# Side-chain swaps in a minibinder against a YiiX family enzyme

The target was a YiiX family permuted papain-like enzyme from Bacteroidota.

Target sequence: MKNLLFSLSIVLLYGCTTSSFKIDDLQPGDIIFQDVDCGPFCDAVDKVTSGYQGKDFSHCALVVEENDSLFIIEAVGKGVVKTSFTQFFSKKIAAGGTLVGRVKKQYANLAPKAAKNAFQYLGKQYDDVFDINNDKYYCSELVYETYKEANNGKEVFKLYPMTYKDPDTQAFFPIWINYFKQLNINIPEGEPGLNPGGVSKSTYLDIKPISF

Starting binder: RRKLAGQPEDPESFRLFVKLRRRMDEESYQQFAAAYGGNPDELVAAVETGKITAEFLRRELEQVQ

In silico complex, binder last:
């Protein structure tokens, strides 16, 4: 006959994780990931990458310090620039939202070095051909180079063979065909690089949402 | 020392602006920016300098809720 089970035991697994990084607790060398809503180009970037917990990011940037003030250094269309926090957070953000990556405690010495290294890149051009072997920089390339330099030339973030193909059809996205056609170069399919999604999955980083 | 570059003198203004921005679609944001010359960069500058106050931002946030 029926027995009432009082052993409907606690099945809760408590993930004792910090829920967010507070904006006031950001530190030099922190990496901010954004799903910037910039129309079809950002959508195409989002579709070729998968980030932390499946989130897509079209942009990443470094927190730096100058004269006891925190800034952002980022590679954007007009080049590598220093951006205020109010300006940086005024961007339209898509469903992927915003996350912060901080190097894990055992690597904490790299963060202030990477932040300091970022200043030498100010004024460099945006790397519109996505070639890690030129003196131009795209957003995740800036993060890659600054941390590699902080680690005495040894990689922190890894390079991957990049793709411009739709993962569902294995055909090149039309926006990428037109992009590289306008540059009069072949699509650099399979060439080494990284995107913000790849950076956000690094085992070097603790990843959390940001709170304001 | 937790000074964010471009942070308004009243730190509440920065937080209210970010919350307000996150609740506006692009059309509403452009209309909000129009009060300061029709230019989002001028809106950001107005927040940074305190021309747009925390009290004003709080009232605007209440209206978009």
């Amino acid at each position: 006959m029926k027995n009432l089970l009082f052993s409907l035991s606690i099945v809760l697994l408590y993930g004792c994780t910090t829920s967010s990084f507070k904006i006031d607790d950001l530190q030099p060398g922190d990496i901010i990931f954004q799903d910037v809503d910039c129309g079809p180009f950002c959508d195409a970037v989002d579709k070729v990458t998968s980030g932390y917990q499946g989130k897509d990011f079209s942009h990443c940037a470094l927190v730096v310090e100058e004269n006891d003030s925190l800034f952002i250094i980022e590679a954007v269309g007009k080049g590598v620039v220093k951006t205020s926090f109010t300006q940086f957070f005024s961007k339209k953000i898509a469903a992927g939202g915003t996350l912060v990556g901080r190097v894990k405690k055992q690597y904490a010495n790299l963060a202030p070095k990477a932040a300091k290294n970022a200043f030498q890149y100010l004024g460099k051009q945006y790397d519109d051909v996505f070639d890690i072997n030129n003196d131009k920089y795209y957003c995740s390339e800036l993060v890659y180079e600054t941390y590699k330099e902080a680690n005495n030339g040894k990689e922190v973030f890894k390079l991957y063979p990049m793709t411009y193909k739709d993962p569902d059809t294995q055909a090149f996205f039309p926006i990428w065909i037109n992009y590289f056609k306008q540059l009069n170069i072949n699509i650099p399919e399979g060439e080494p690089g990284l995107n913000p999604g790849g950076v956000s999955k690094s085992t070097y980083l603790d990843i959390k949402p940001i709170s304001f | 020392r937790r000074k964010l570059a471009g942070q308004p003198e009243d730190p509440e203004s920065f937080r209210l602006f970010v919350k307000l921005r996150r609740r506006m679609d692009e059309e509403s944001y452009q209309q909000f920016a129009a009060a300061y010359g029709g230019n989002p960069d001028e809106l950001v500058a107005a927040v940074e300098t305190g021309k747009i106050t925390a009290e004003f931002l709080r009232r605007e946030l209440e209206q978009v809720q």

All structures and effects on binding described here were computed, and none has been checked by experiment.

## 1. R to A at position 23

Swapping R to A at position 23 of the binder was predicted to be neutral. Neither side chain at this site in helix 1 made a lasting contact with the target, so the arginine appeared dispensable. The starting design remained the current lead.

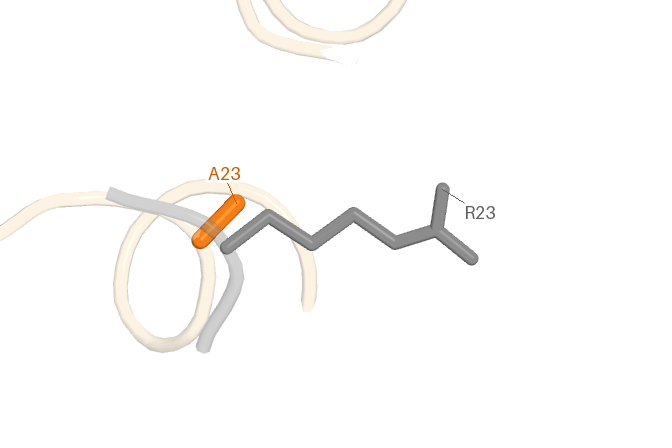
R to A at binder position 23, with no target residue near enough to draw; in the close-ups, old side chains are gray, new ones orange and target residues blue. Dashes in these pictures mark polar contacts in a single prediction; the description keeps to bonds found in a majority of the models.

## 2. L to V at position 4 and F to M at position 17

Combining L to V at position 4 with F to M at position 17 was predicted to impair binding severely. In the current lead, L4 of the N-terminal loop nestled against the target's hydrophobic I23, L70 and F85, while F17 of helix 1 rested on target T86 and S90. The mutant could not be placed reliably on the target and was dropped. This result alone could not apportion the loss between the swaps.

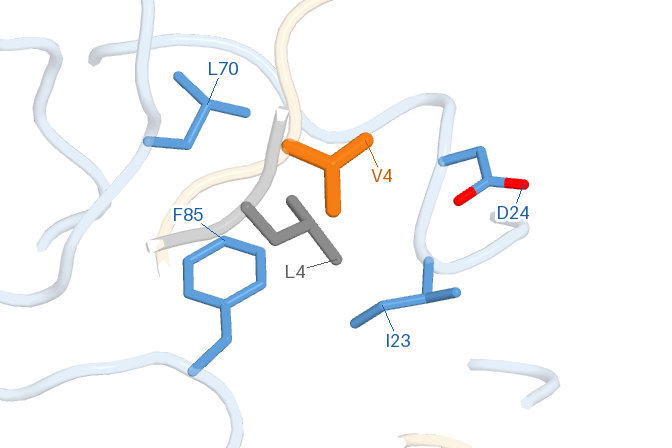
L to V at binder position 4, with target I23, D24, L70 and F85.

## 3. E to Q at position 48

Predicted affinity fell sharply with E to Q at position 48. From helix 3, E48 had hydrogen-bonded to target S84 and leaned against target T86, whereas the mutant had no dependable binding mode. Glutamine is similar in size but uncharged, which suggested that the serine hydroxyl was better served by a carboxylate, a stronger hydrogen-bond acceptor. E48 was retained.

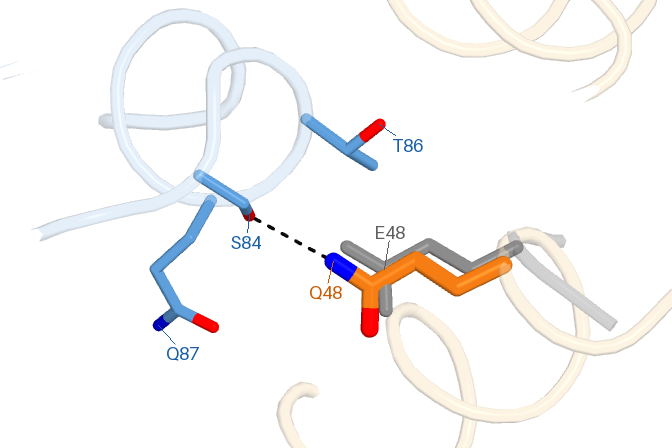
E to Q at binder position 48, with target S84, T86 and Q87.

## 4. F to M at position 17

On its own, F to M at position 17 was predicted to be strongly deleterious. The model no longer settled on a trustworthy complex, so this swap was enough to account for the loss in mutant 2. Methionine is hydrophobic but flexible, and it probably could not replace the flat, rigid ring lying against T86 and S90 on the target helix. The current lead stood.

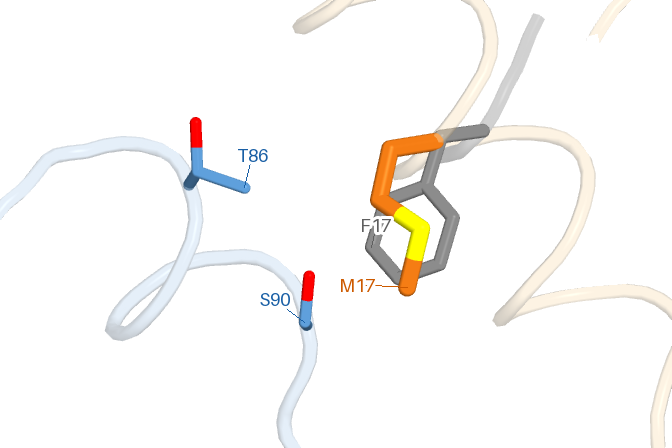
F to M at binder position 17, with target T86 and S90.

## 5. R to Y at position 1

The mutant with R to Y at position 1 had lower predicted affinity. Neither residue engaged the target consistently, but binder L4 lost its contact with target I23. Replacing a positively charged terminal side chain with an aromatic one may have shifted the loop, although the contacts did not show how. The swap was not kept.

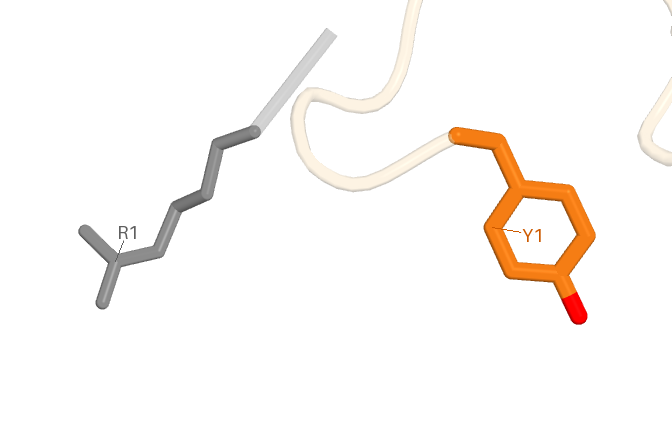
R to Y at binder position 1, with the old binder overlaid on the new pose and no target residue near enough to draw.

## 6. F to E at position 17

Swapping F to E at position 17 was predicted to destabilize the complex greatly. As with methionine, no credible arrangement of the complex emerged. Glutamate removed the ring that covered target T86 and S90, and it would probably also pay a penalty for shedding water at this closely packed site. F17 stayed.

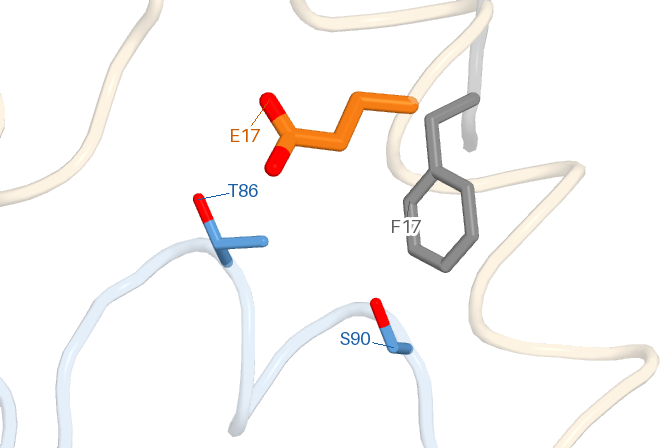
F to E at binder position 17, with target T86 and S90.

## 7. R to S at position 22

Predicted affinity rose with R to S at position 22. Near the end of helix 1, R22 had only grazed target F212, and the serine formed no persistent contact of its own. However, binder M24 gained a backbone hydrogen bond to target K92. Removing a long, positive side chain may have let this stretch approach the lysine more closely. This mutant became the current lead.

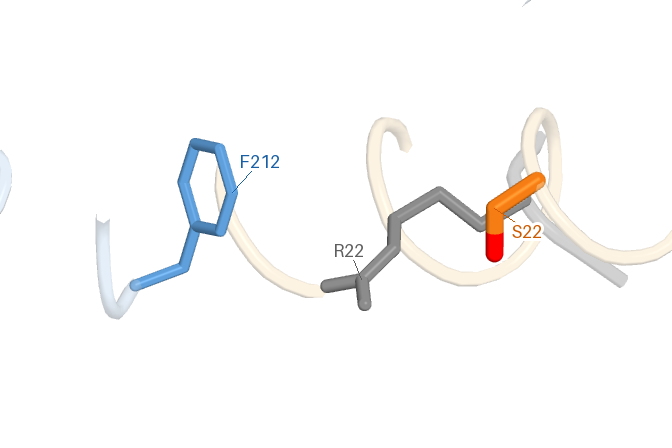
R to S at binder position 22, with target F212.

## 8. L to V at position 4

Made alone, L to V at position 4 was predicted to impair binding. Valine still touched target F85 but no longer reached target I23 or L70. Being shorter and branched closer to the backbone, it apparently could not fill the hydrophobic patch as leucine did. The predicted loss was plain, though milder than in mutant 2, and L4 was retained.

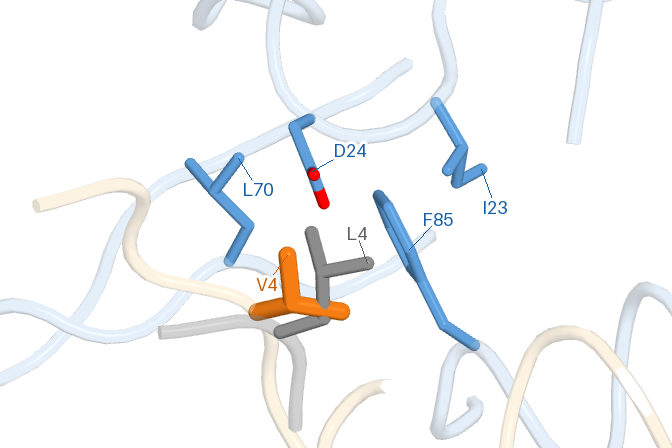
L to V at binder position 4, with target I23, D24, L70 and F85.

## 9. F to Y at position 17

Swapping F to Y at position 17 left predicted affinity essentially unchanged. Tyrosine preserved the packing against target T86 and S90 and added a hydrogen bond to S90, while the bond between binder D41 and target Q87 disappeared. The gain and loss may have offset each other. Set beside methionine and glutamate, tyrosine pointed to the aromatic ring as the important feature. The current lead kept F17.

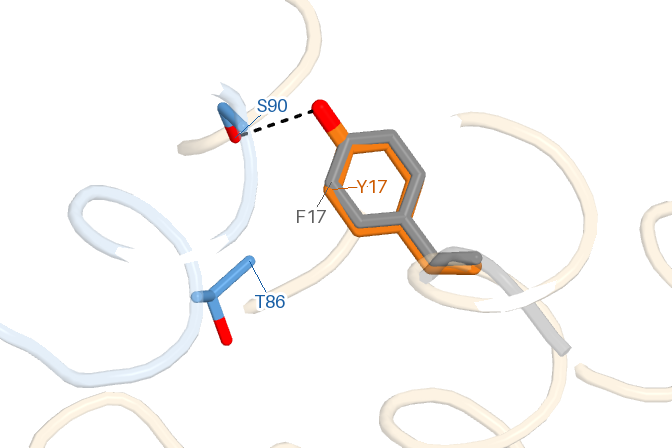
F to Y at binder position 17, with target T86 and S90.

## 10. R to K at position 1

The effect of R to K at position 1 was predicted to be neutral. In the current lead R1 lay against target D24, a contact that lysine did not maintain, evidently at little cost. Since lysine was tolerated and tyrosine was not, a positive charge near target D24 and D25 may have mattered more than any particular contact. The swap was not adopted.

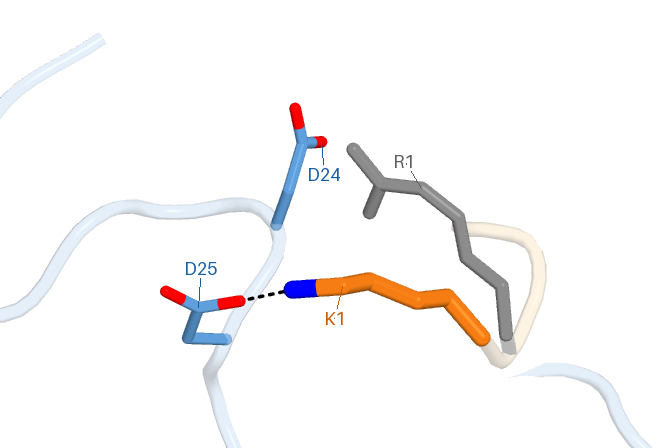
R to K at binder position 1, with target D24 and D25.

## 11. R to F at position 21

A large fall in predicted affinity followed R to F at position 21. In helix 1, R21 had hydrogen-bonded to the backbone of target S90 and stretched along target S90 and K92. The mutant's position on the target was uncertain. Phenylalanine cannot donate a hydrogen bond, so this site at the end of a target helix probably needed a long side chain with a donor at its tip. R21 was retained.

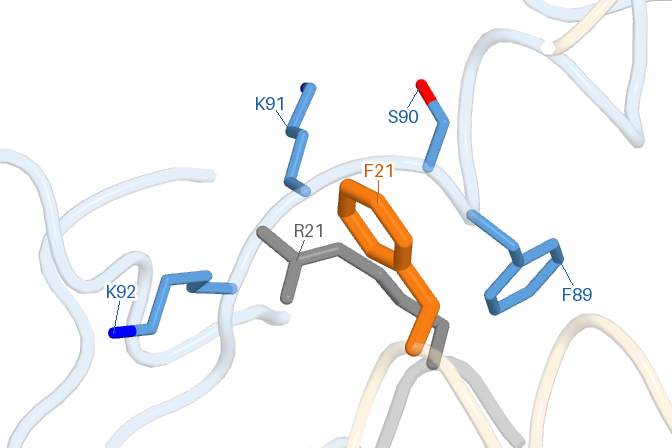
R to F at binder position 21, with target F89, S90, K91 and K92.

## 12. E to N at position 26

Swapping E to N at position 26 was predicted to stabilize the complex. In helix 2, E26 had made only marginal contact with target K92. Asparagine hydrogen-bonded to the backbone of target D37, and binder S22 gained a backbone hydrogen bond to target K92. A neutral amide can donate to a backbone carbonyl, as a carboxylate cannot, and probably sat more easily beside an aspartate. This mutant became the current lead.

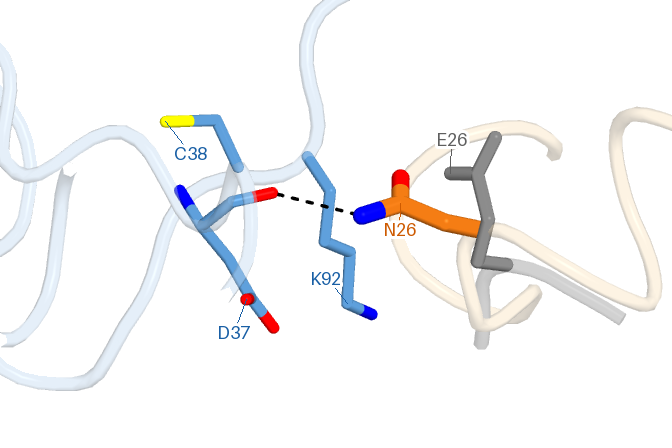
E to N at binder position 26, with target D37, C38 and K92.

## 13. L to V at position 4 and G to N at position 6

Together, L to V at position 4 and G to N at position 6 were predicted to be deleterious. Valine again reached target F85 but not I23 or L70. The backbone hydrogen bond from G6 to target T86 gave way to N6 resting against target S84, and binder A5 lost its backbone pairing with target F85. Glycine may have allowed a loop shape that asparagine disturbed, but the valine had already lowered predicted affinity alone, so the cost of N6 remained unclear. Neither swap was kept.

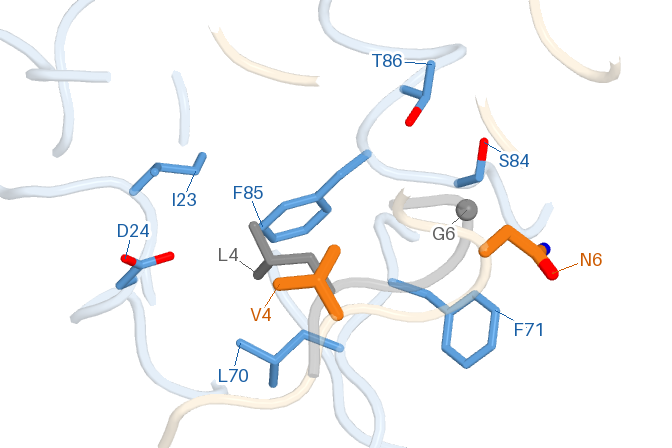
L to V at binder position 4 and G to N at position 6, with target I23, D24, L70, F71, S84, F85 and T86.

## 14. R to I at position 15

Predicted affinity was lower with R to I at position 15. From helix 1, R15 had formed a salt bridge with target D24 and lain against target F212. Isoleucine lost the salt bridge and only brushed the ring, suggesting that both the charge and the reach of arginine were useful. The current lead was unchanged.

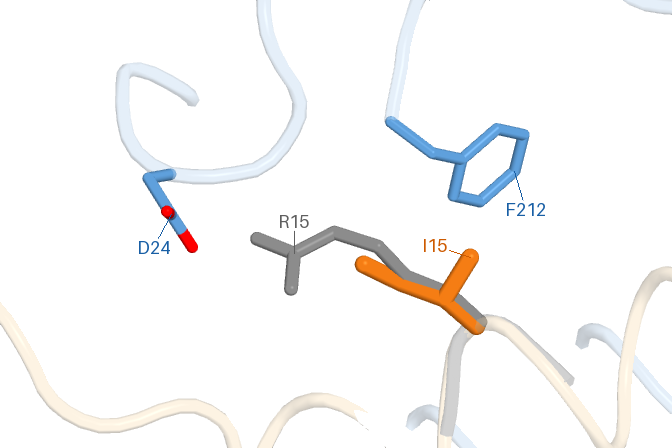
R to I at binder position 15, with target D24 and F212.

## 15. K to Y at position 3 and R to E at position 21

Pairing K to Y at position 3 with R to E at position 21 was predicted to destabilize the complex severely. K3 had made backbone-to-backbone hydrogen bonds with target D68 and L70, while R21 had bonded to the backbone of target S90 and lain along S90, K91 and K92. The mutant yielded no reliable model of the complex and was discarded. Like phenylalanine, glutamate lacks a side-chain donor, making position 21 a plausible cause, but neither swap was tested alone.

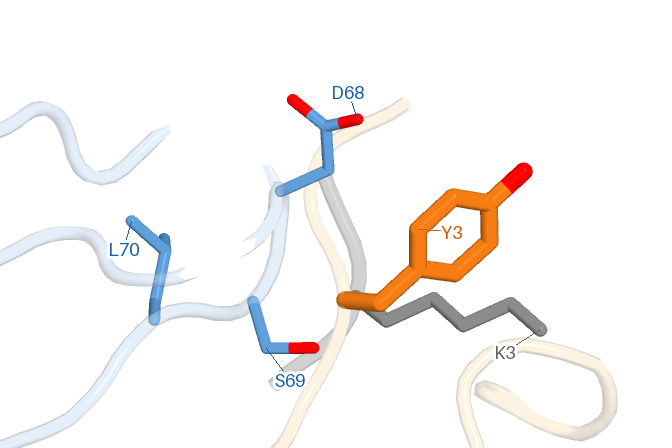
K to Y at binder position 3, with target D68, S69 and L70.

## 16. D to T at position 25 and F to D at position 56

The combination of D to T at position 25 and F to D at position 56 was predicted to improve binding. In the loop after helix 1, binder D25 had skimmed target K92, whereas threonine had no regular partner on the target. Position 56, in helix 4, was without lasting target contact before and after. The contacts did not explain the gain, and neither swap could be credited individually. Both entered the current lead.

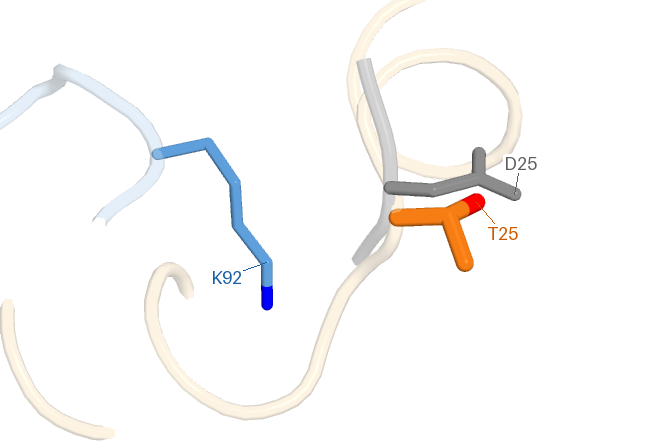
D to T at binder position 25, with target K92.

## 17. Q to V at position 7

Swapping Q to V at position 7 was predicted to be beneficial. In the N-terminal loop, Q7 had made glancing contact with target D24 and T86; valine made similarly light contact with target F85 and T86. In addition, binder V47 of helix 3 came to rest against target T86. The compact, nonpolar valine may have helped the binder close around that threonine. The swap was carried forward.

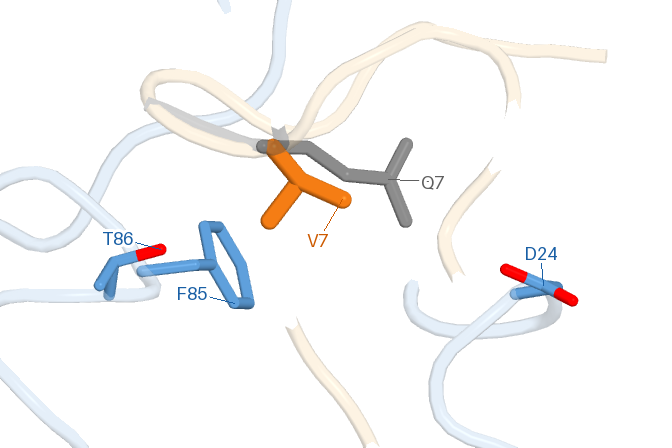
Q to V at binder position 7, with target D24, F85 and T86.

## The final design

Mutant 17 was the best design overall, with much higher predicted affinity than the start and a confidently modeled interface. It carried Q to V at position 7, R to S at position 22, D to T at position 25, E to N at position 26 and F to D at position 56.

Final binder: RRKLAGVPEDPESFRLFVKLRSRMTNESYQQFAAAYGGNPDELVAAVETGKITAEDLRRELEQVQ

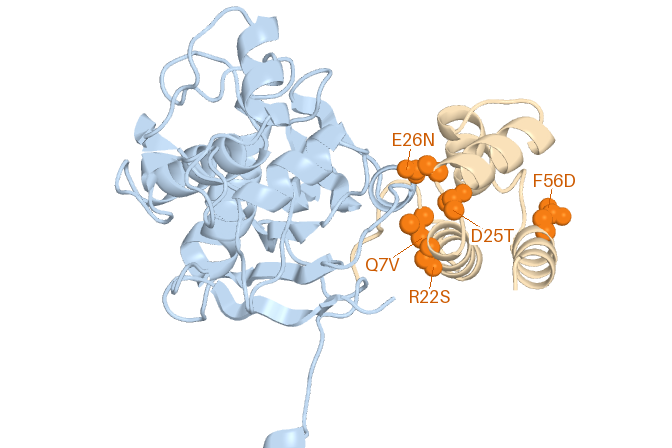
The final complex, with the target in pale blue, the binder in pale orange and side chains that differ from the start as orange spheres.

## What the predictions favored

The predictions favored a binder that surrounded the target helix running from F85 to S90. In the N-terminal loop, this meant backbone hydrogen bonds from binder K3, A5 and G6 to target D68, L70, F85 and T86, and a leucine at position 4 long enough to span target I23, L70 and F85. Helix 1 was best served by an aromatic ring at 17, arginine at 21 for the backbone of target S90, and arginine at 15 for target D24 and F212. Helix 3 did better with a carboxylate than an amide at 48, facing target S84.

Binder F14 also covered a broad, largely hydrophobic surface formed by target I23, F85, T86, F89 and F212. Neither it nor the contacting residues R2, V18, D41, V44 and V47 were varied, so their requirements remained unknown.

Predicted gains came from outside these anchors, notably small or neutral side chains at the rim: valine at 7, serine at 22 and asparagine at 26. The predictions argued against shortening L4, removing the ring at 17, neutralizing E48, or replacing the arginines at 1, 15 and 21 with hydrophobic or aromatic residues.